# Mutating a minibinder against dCTP deaminase

The target was dCTP deaminase.

Target sequence: MILSDADILRRLEQGDLVVEPLDDPDIQIQPASVDLRLGHEFLEFQHANIPCIHPNSEDEVSDYVEETVIEEGGEFILHPGDFVLGTTHERVAIPDDLIAHVEGRSSLGRLAIVVHATAGLCDPGYEGQITLELSNLGTAPVALTPGMRISQLTFTELKTPADRPYGAERGSKYQGQSGPQASKIQGDREFGGDQ

Starting binder sequence: GPYDPRSPQARMLARMKQQVEILAAVTARTATPEERAMLRELRRLADEADRKLRAGDRNGFSETFTEIFHLLVAFLRRRKQ

Predicted complex (target, then binder):
């Protein structure tokens, strides 16, 4: 069964389903989905038309890949043909009895903007941000605004809760992390989480 | 399902692997020991992501790819210092 807005709100209030921060729930919660917003941090890889690689030159890494952080109110210009990575603003945590699907928004598709998530499906027990590939298949640059709704989650109920949810039992050392400062598993070491 | 090298995930990983090797080549004469260690870890994570993708481990691939993203950001920030 696909969760409705009422089901999503109940699960968020219970705290087992996490979508955080949910800064604008009146807009982000849709009849059967949650819209996710574009983060502020981007990795831009050089366009395929770069003349050549100069490994013995004084080239800098910024000639080949650049981190761009867009301030509030600013715009990220997505050029045709560029390979660009971003993240969702939100972190998600999927309980043992749900699966989440990640989809791009149709309005962006009509502008020839394709959004691919690294996981199109978040299994039970998944925790973290979602990395996005952002592509412009059109002929003109398109401005993206951090905080804009960029993708959506739908949630499907499992017939029974998963016995082996995705996570620490499988040895993922980075589950639950949100950035460089996040420890891999801070609580495991402190509570004898080693086996 | 069988591995599809044309999937968006496979293409993202192939592009990322290429970028890691470009960065390694461009910084070969100037990289610090810490930066070299970061590049080695990026390669290891890329190999891990490839194994997970080929095994059909969608979430493992996504988690590992996110680690690559954050480590690459950390590497680029260190190069700016």

All structures and binding effects described here were computed, and none was measured experimentally.

## E34K

Glu34, in the binder's second helix, had no lasting contact with the target. Replacing it with lysine left predicted binding about the same, and the starting design remained the running best. Lys34 found no partner either, so the charge reversal was probably too remote to matter.

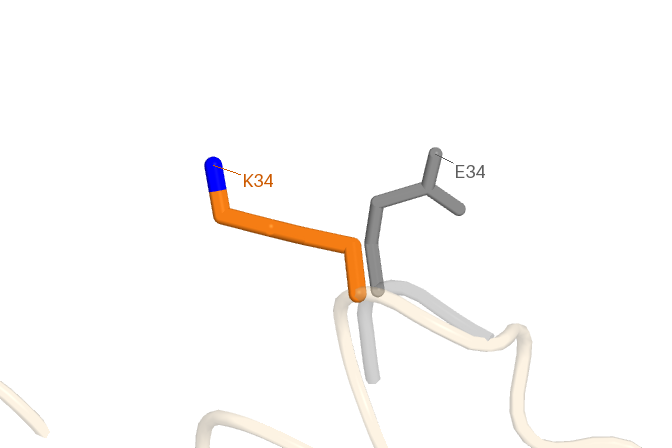
E34K, with the old side chain in gray and the new in orange; target residues, blue in close-ups, are too distant to appear here. Here and below, any dashes link polar atoms that lie close in one sampled model; only those that persist from model to model count as bonds in the text.

## F61W

Phe61, in the binder's third helix, only grazed the target's Thr118. Predicted binding was essentially unchanged with tryptophan, and the mutation was not kept. The larger ring rested against Thr118 and the binder shifted, but the closer contact apparently brought no net benefit.

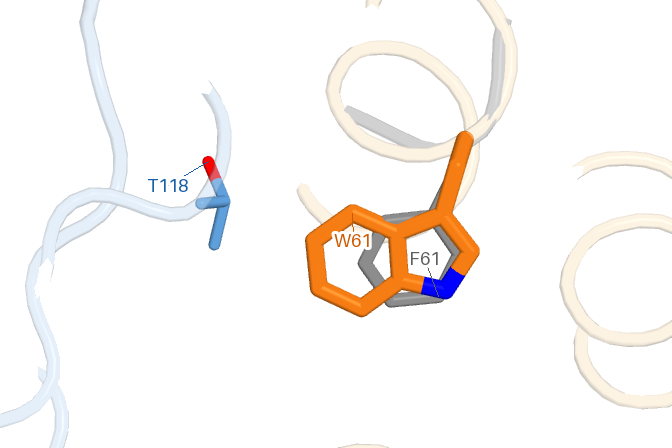
F61W beside the target's Thr118.

## F65L

One turn along, the binder's Phe65 lay against Leu85, Thr118 and Thr131 of the target. Leucine made predicted binding far weaker and was discarded. The mutant could not be placed on the target with confidence, leaving its contacts unknown. Leucine is also hydrophobic, which suggests that the ring's size or flat shape mattered.

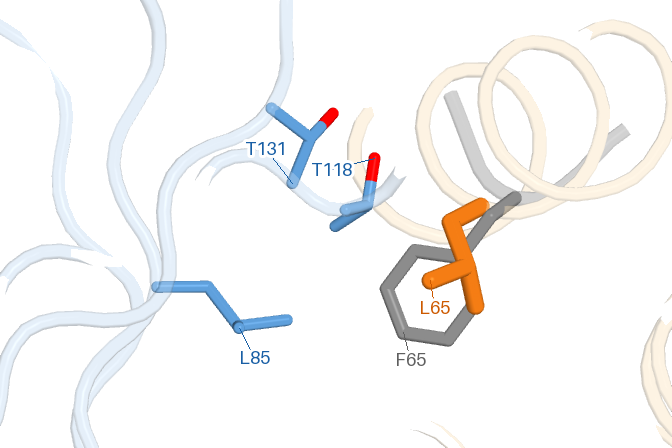
F65L with the target's Leu85, Thr118 and Thr131.

## R58F

Arg58, early in the binder's third helix, touched the target's Leu121 and formed a salt bridge with its Asp123. The phenylalanine mutant was predicted to bind about as well, so the running best stood. The binder shifted, and Phe58 merely brushed the target's Thr118. The salt bridge seemed dispensable, as ion pairs competing with water often are.

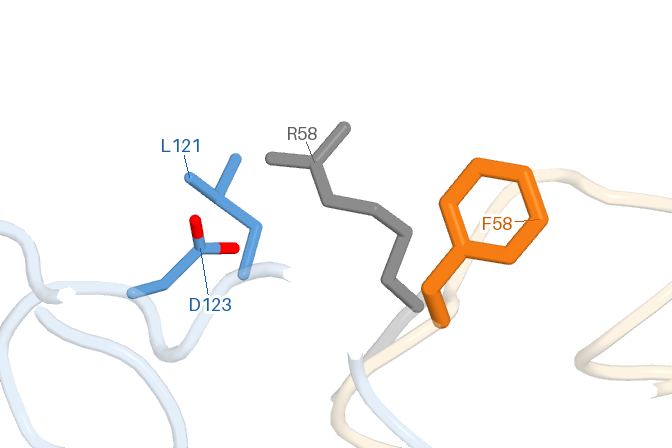
R58F with the target's Leu121 and Asp123.

## Q19I

Gln19, in the binder's first helix, leaned on the target's Phe45. With isoleucine, predicted binding was stronger, and this mutant became the running best. Ile19 kept Phe45 and also reached the target's Val65, probably suiting these nonpolar neighbors better than a polar amide had. The binder also shifted, and its Glu63 gained a salt bridge with the target's Arg170, so the benefit may not have been purely local.

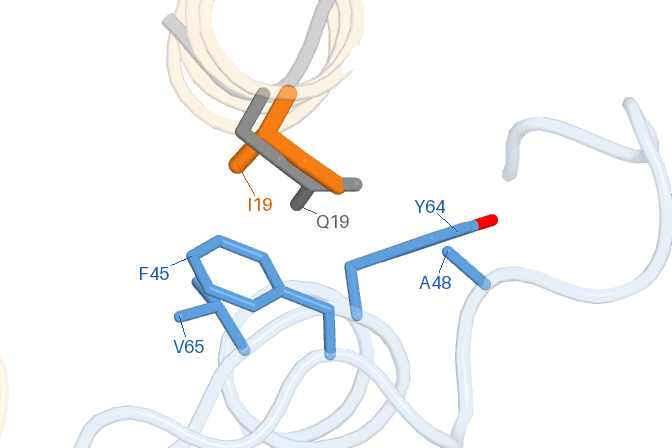
Q19I among the target's Phe45, Ala48, Tyr64 and Val65.

## H70D

His70, in the binder's third helix, made only glancing contact with the target's Gln129. Aspartate had little effect on predicted binding and was not adopted. Asp70 had no stable partner, the binder moved, and its Asn59 lost a hydrogen bond to the target's Asp123. The histidine had probably contributed little in this design.

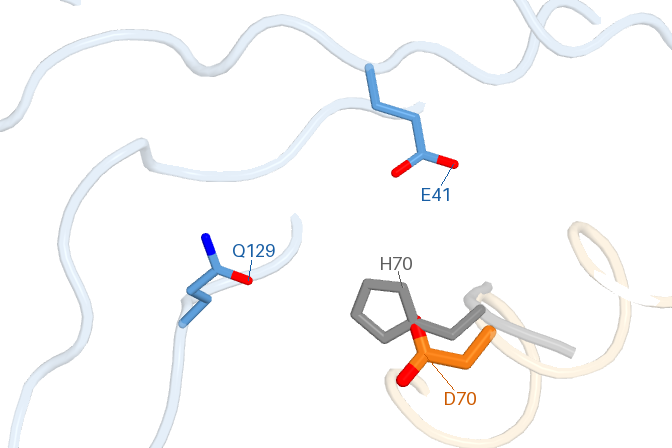
H70D with the target's Glu41 and Gln129.

## F65D

This mutation put aspartate in place of the binder's Phe65, whose ring covered the target's Leu85, Thr118 and Thr131. Predicted binding was much weaker, and phenylalanine stayed. Asp65 hydrogen-bonded to Thr118 but no longer reached Leu85 or Thr131. The binder shifted, and its Gln9 and Ser62 lost their respective hydrogen bonds to the target's Ala117 and Thr118. Together with F65L, this suggested that the site needed a large nonpolar ring.

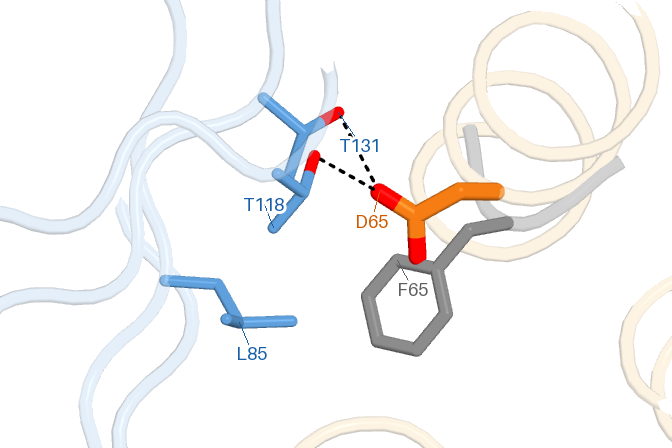
F65D with the target's Leu85, Thr118 and Thr131.

## I19F

The binder's Ile19 sat against the target's Phe45 and Val65. Phenylalanine gave comparable predicted binding, so isoleucine was retained. Phe19 kept Phe45 and exchanged Val65 for the target's Phe83, while the binder's Arg15 gained a salt bridge with the target's Glu133. This patch seemed to reward hydrophobic character without demanding a particular shape.

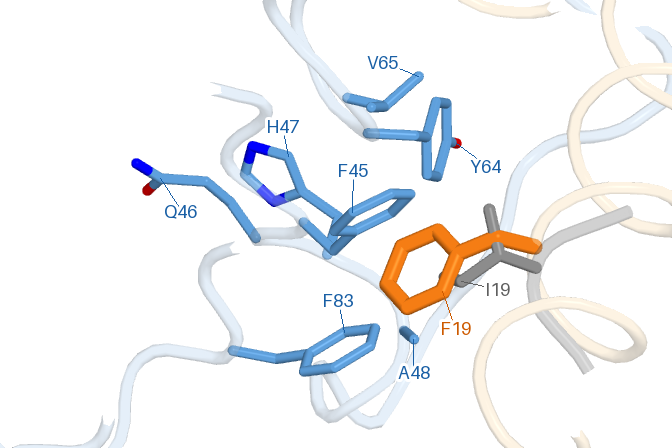
I19F amid target residues including Phe45, Tyr64, Val65 and Phe83.

## Q9N

Gln9, in the binder's first helix, hydrogen-bonded to the target's backbone at Ala117 and touched the adjacent Thr118. Shortening it to asparagine made no clear difference to predicted binding, and glutamine stayed. Asn9 bonded instead to the target's His116 and the backbone of Thr118, with small contact changes at the binder's Met12 and Phe65. The shorter amide apparently found equivalent partners.

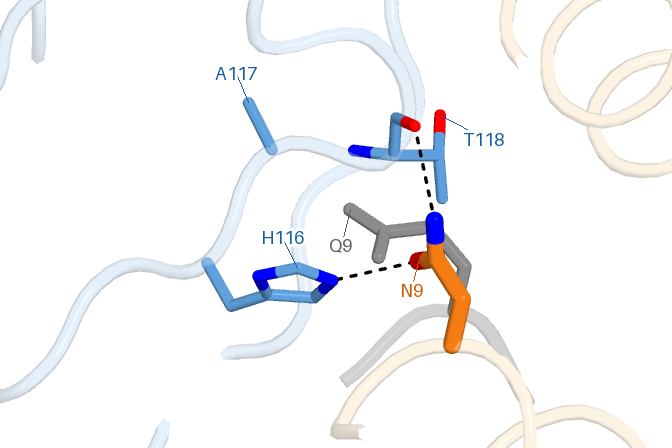
Q9N with the target's His116, Ala117 and Thr118.

## T30Q

Thr30 lay in a binder loop without any persistent target contact. Predicted binding held level with glutamine, leaving the running best unchanged. Gln30 did not engage the target either, so its extra length presumably had nothing to act on.

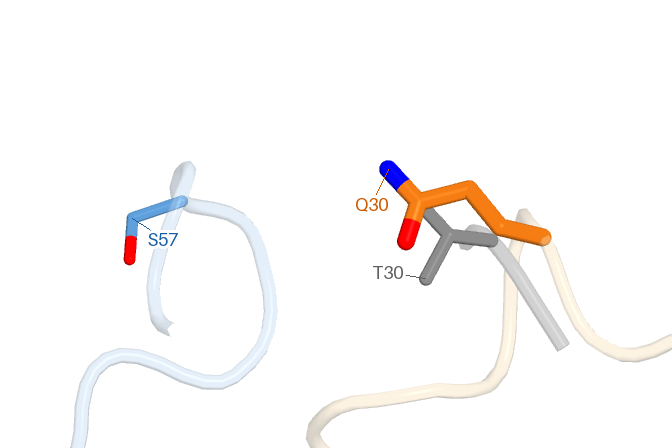
T30Q with the target's Ser57.

## N59F

Asn59, in the binder's third helix, nestled among the target's Cys122, Asp123, Tyr126 and Tyr166, hydrogen-bonding to both the backbone and side chain of Asp123. Phenylalanine led to far weaker predicted binding and was rejected.

Phe59 touched only Asp123 and Tyr166, without the hydrogen bonds. The binder's Arg58 gained a bond to the target's backbone at Ala119, but the binder's Pro8 and Gln9 lost their hold on the target from His116 to Thr118. A bulky ring probably could not reproduce the small amide's polar fit.

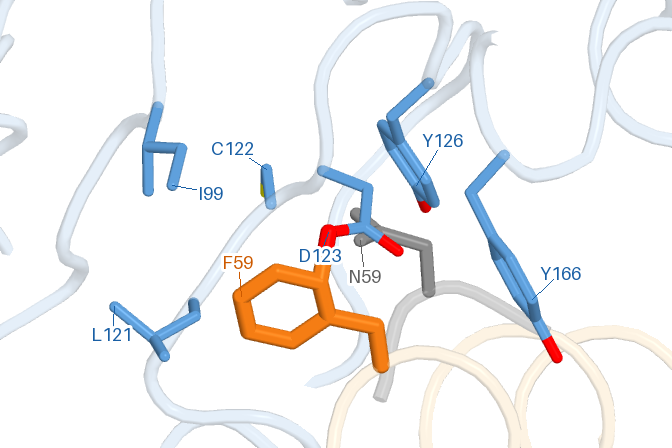
N59F amid target residues including Cys122, Asp123, Tyr126 and Tyr166.

## V73L

Val73, in the binder's third helix, contacted the target's Leu43 and Glu67. Leucine strengthened predicted binding and joined Q19I in the running best. Leu73 kept both neighbors and extended to the target's Glu41, so its longer reach likely covered these strands better.

Changes elsewhere may also have counted. The binder's Glu63 gained contact with the target's Tyr126 and a bond to the Glu127 backbone, and the binder's His70 hydrogen-bonded to the target's Gln129. Meanwhile, binder residues Arg58, Glu63 and Leu72 lost, respectively, a salt bridge to Asp123, a hydrogen bond to Tyr166 and contact with Phe45 on the target.

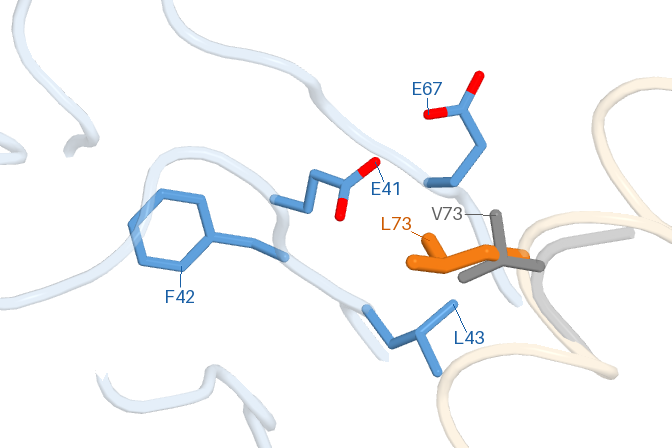
V73L with the target's Glu41, Phe42, Leu43 and Glu67.

## R15G

Arg15, in the binder's first helix, rested on the target's Phe83. Predicted binding was weaker with glycine, so arginine was kept. Gly15 had no lasting target contact. Uncovering Phe83 was a likely cause, and glycine's flexibility may also have made the helix less stable.

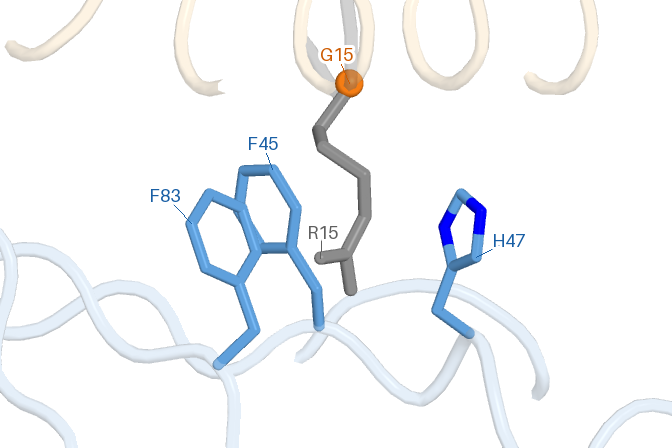
R15G with the target's Phe45, His47 and Phe83.

## A25L

Ala25, in the binder's first helix, just skimmed the target's Pro55. The leucine mutant roughly matched the running best in predicted binding and was set aside. Leu25 made no consistent contact, suggesting that it had no pocket to fill. The binder's Val26 picked up the target's Glu60, while the binder's Leu76 and Arg79 let go of the target's Val61.

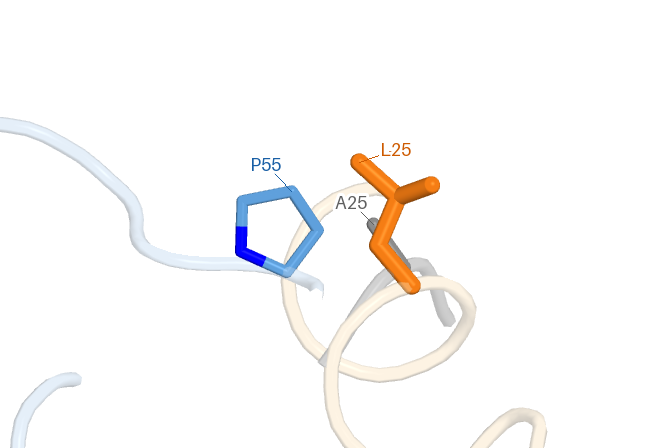
A25L with the target's Pro55.

## F69Y

Phe69, in the binder's third helix, lay across the target's strand residues Leu43, Leu85, Gly86 and Thr87. Changing it to tyrosine made predicted binding much weaker, and the mutation was dropped.

Tyr69 kept these neighbors except Gly86, but the binder shifted. Its Gly60, Phe61 and Ser62 lost interactions with the target's Tyr166, Thr118 and Tyr126, respectively, although its Glu63 and Leu72 regained others. The hydroxyl may have been hard to accommodate in a snug site, though the contacts alone did not explain so large a loss.

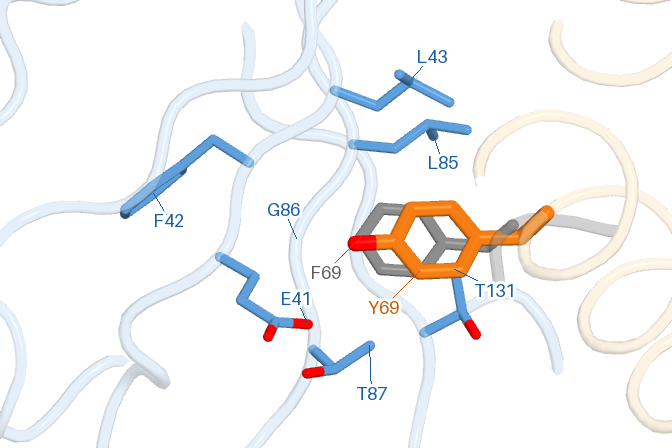
F69Y amid target residues including Leu43, Leu85, Gly86 and Thr87.

## E63M

Glu63, in the binder's third helix, lay against the target's Tyr126 and Tyr166, hydrogen-bonded to its backbone at Glu127 and formed a salt bridge with its Arg170. Methionine gave stronger predicted binding and was carried into the running best.

Met63 contacted Tyr126, Glu127 and Tyr166 without either polar interaction, and the backbone of the binder's Gly60 lost its hydrogen bond to Tyr166. A flexible nonpolar chain probably suited the tyrosine rings better than a carboxylate, which is costly to withdraw from water.

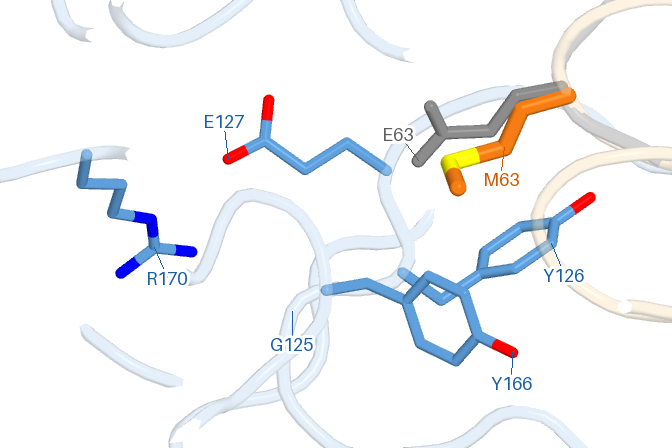
E63M with the target's Gly125, Tyr126, Glu127, Tyr166 and Arg170.

## The resulting design

The best design overall combined Q19I, V73L and E63M. Its predicted binding was far stronger than that of the starting design, and its interface was modelled with confidence.

Final binder sequence: GPYDPRSPQARMLARMKQIVEILAAVTARTATPEERAMLRELRRLADEADRKLRAGDRNGFSMTFTEIFHLLLAFLRRRKQ

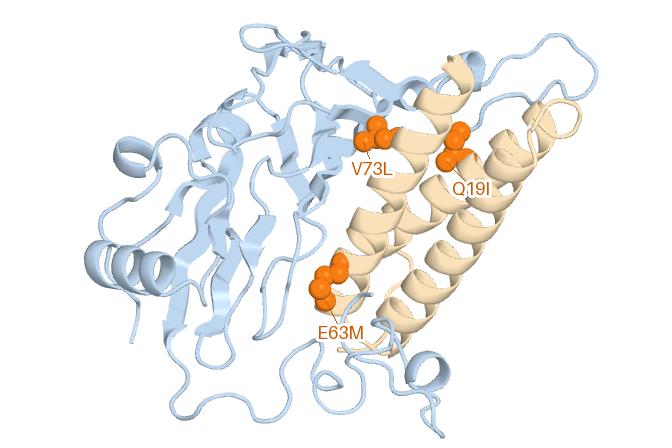
The whole final complex, with the target in pale blue, the binder in pale orange and the side chains from Q19I, V73L and E63M as orange spheres.

## What this target wants from a binder

The predictions favored phenylalanine at binder positions 65 and 69, over the target strands bearing Leu43, Leu85 and Thr131. They also favored a small hydrogen-bonding residue, asparagine, at position 59 beside the target's Asp123, and a side chain long enough to reach the target's Phe83 at position 15, as arginine was.

Around these anchors, predicted gains came from nonpolar side chains of suitable reach: isoleucine or phenylalanine at binder position 19 against the target's Phe45, leucine at 73 by its Leu43, and methionine at 63 against its Tyr126 and Tyr166. Either amide served at position 9.

The changes to avoid, by these predictions, were shrinking or charging the binder's Phe65, adding a hydroxyl to Phe69, putting a bulky ring in place of Asn59 and reducing Arg15 to glycine. Mutations where the binder had little or no contact, at 25, 30, 34, 61 and 70, brought no clear gain, and the salt bridges from 58 and 63 appeared expendable.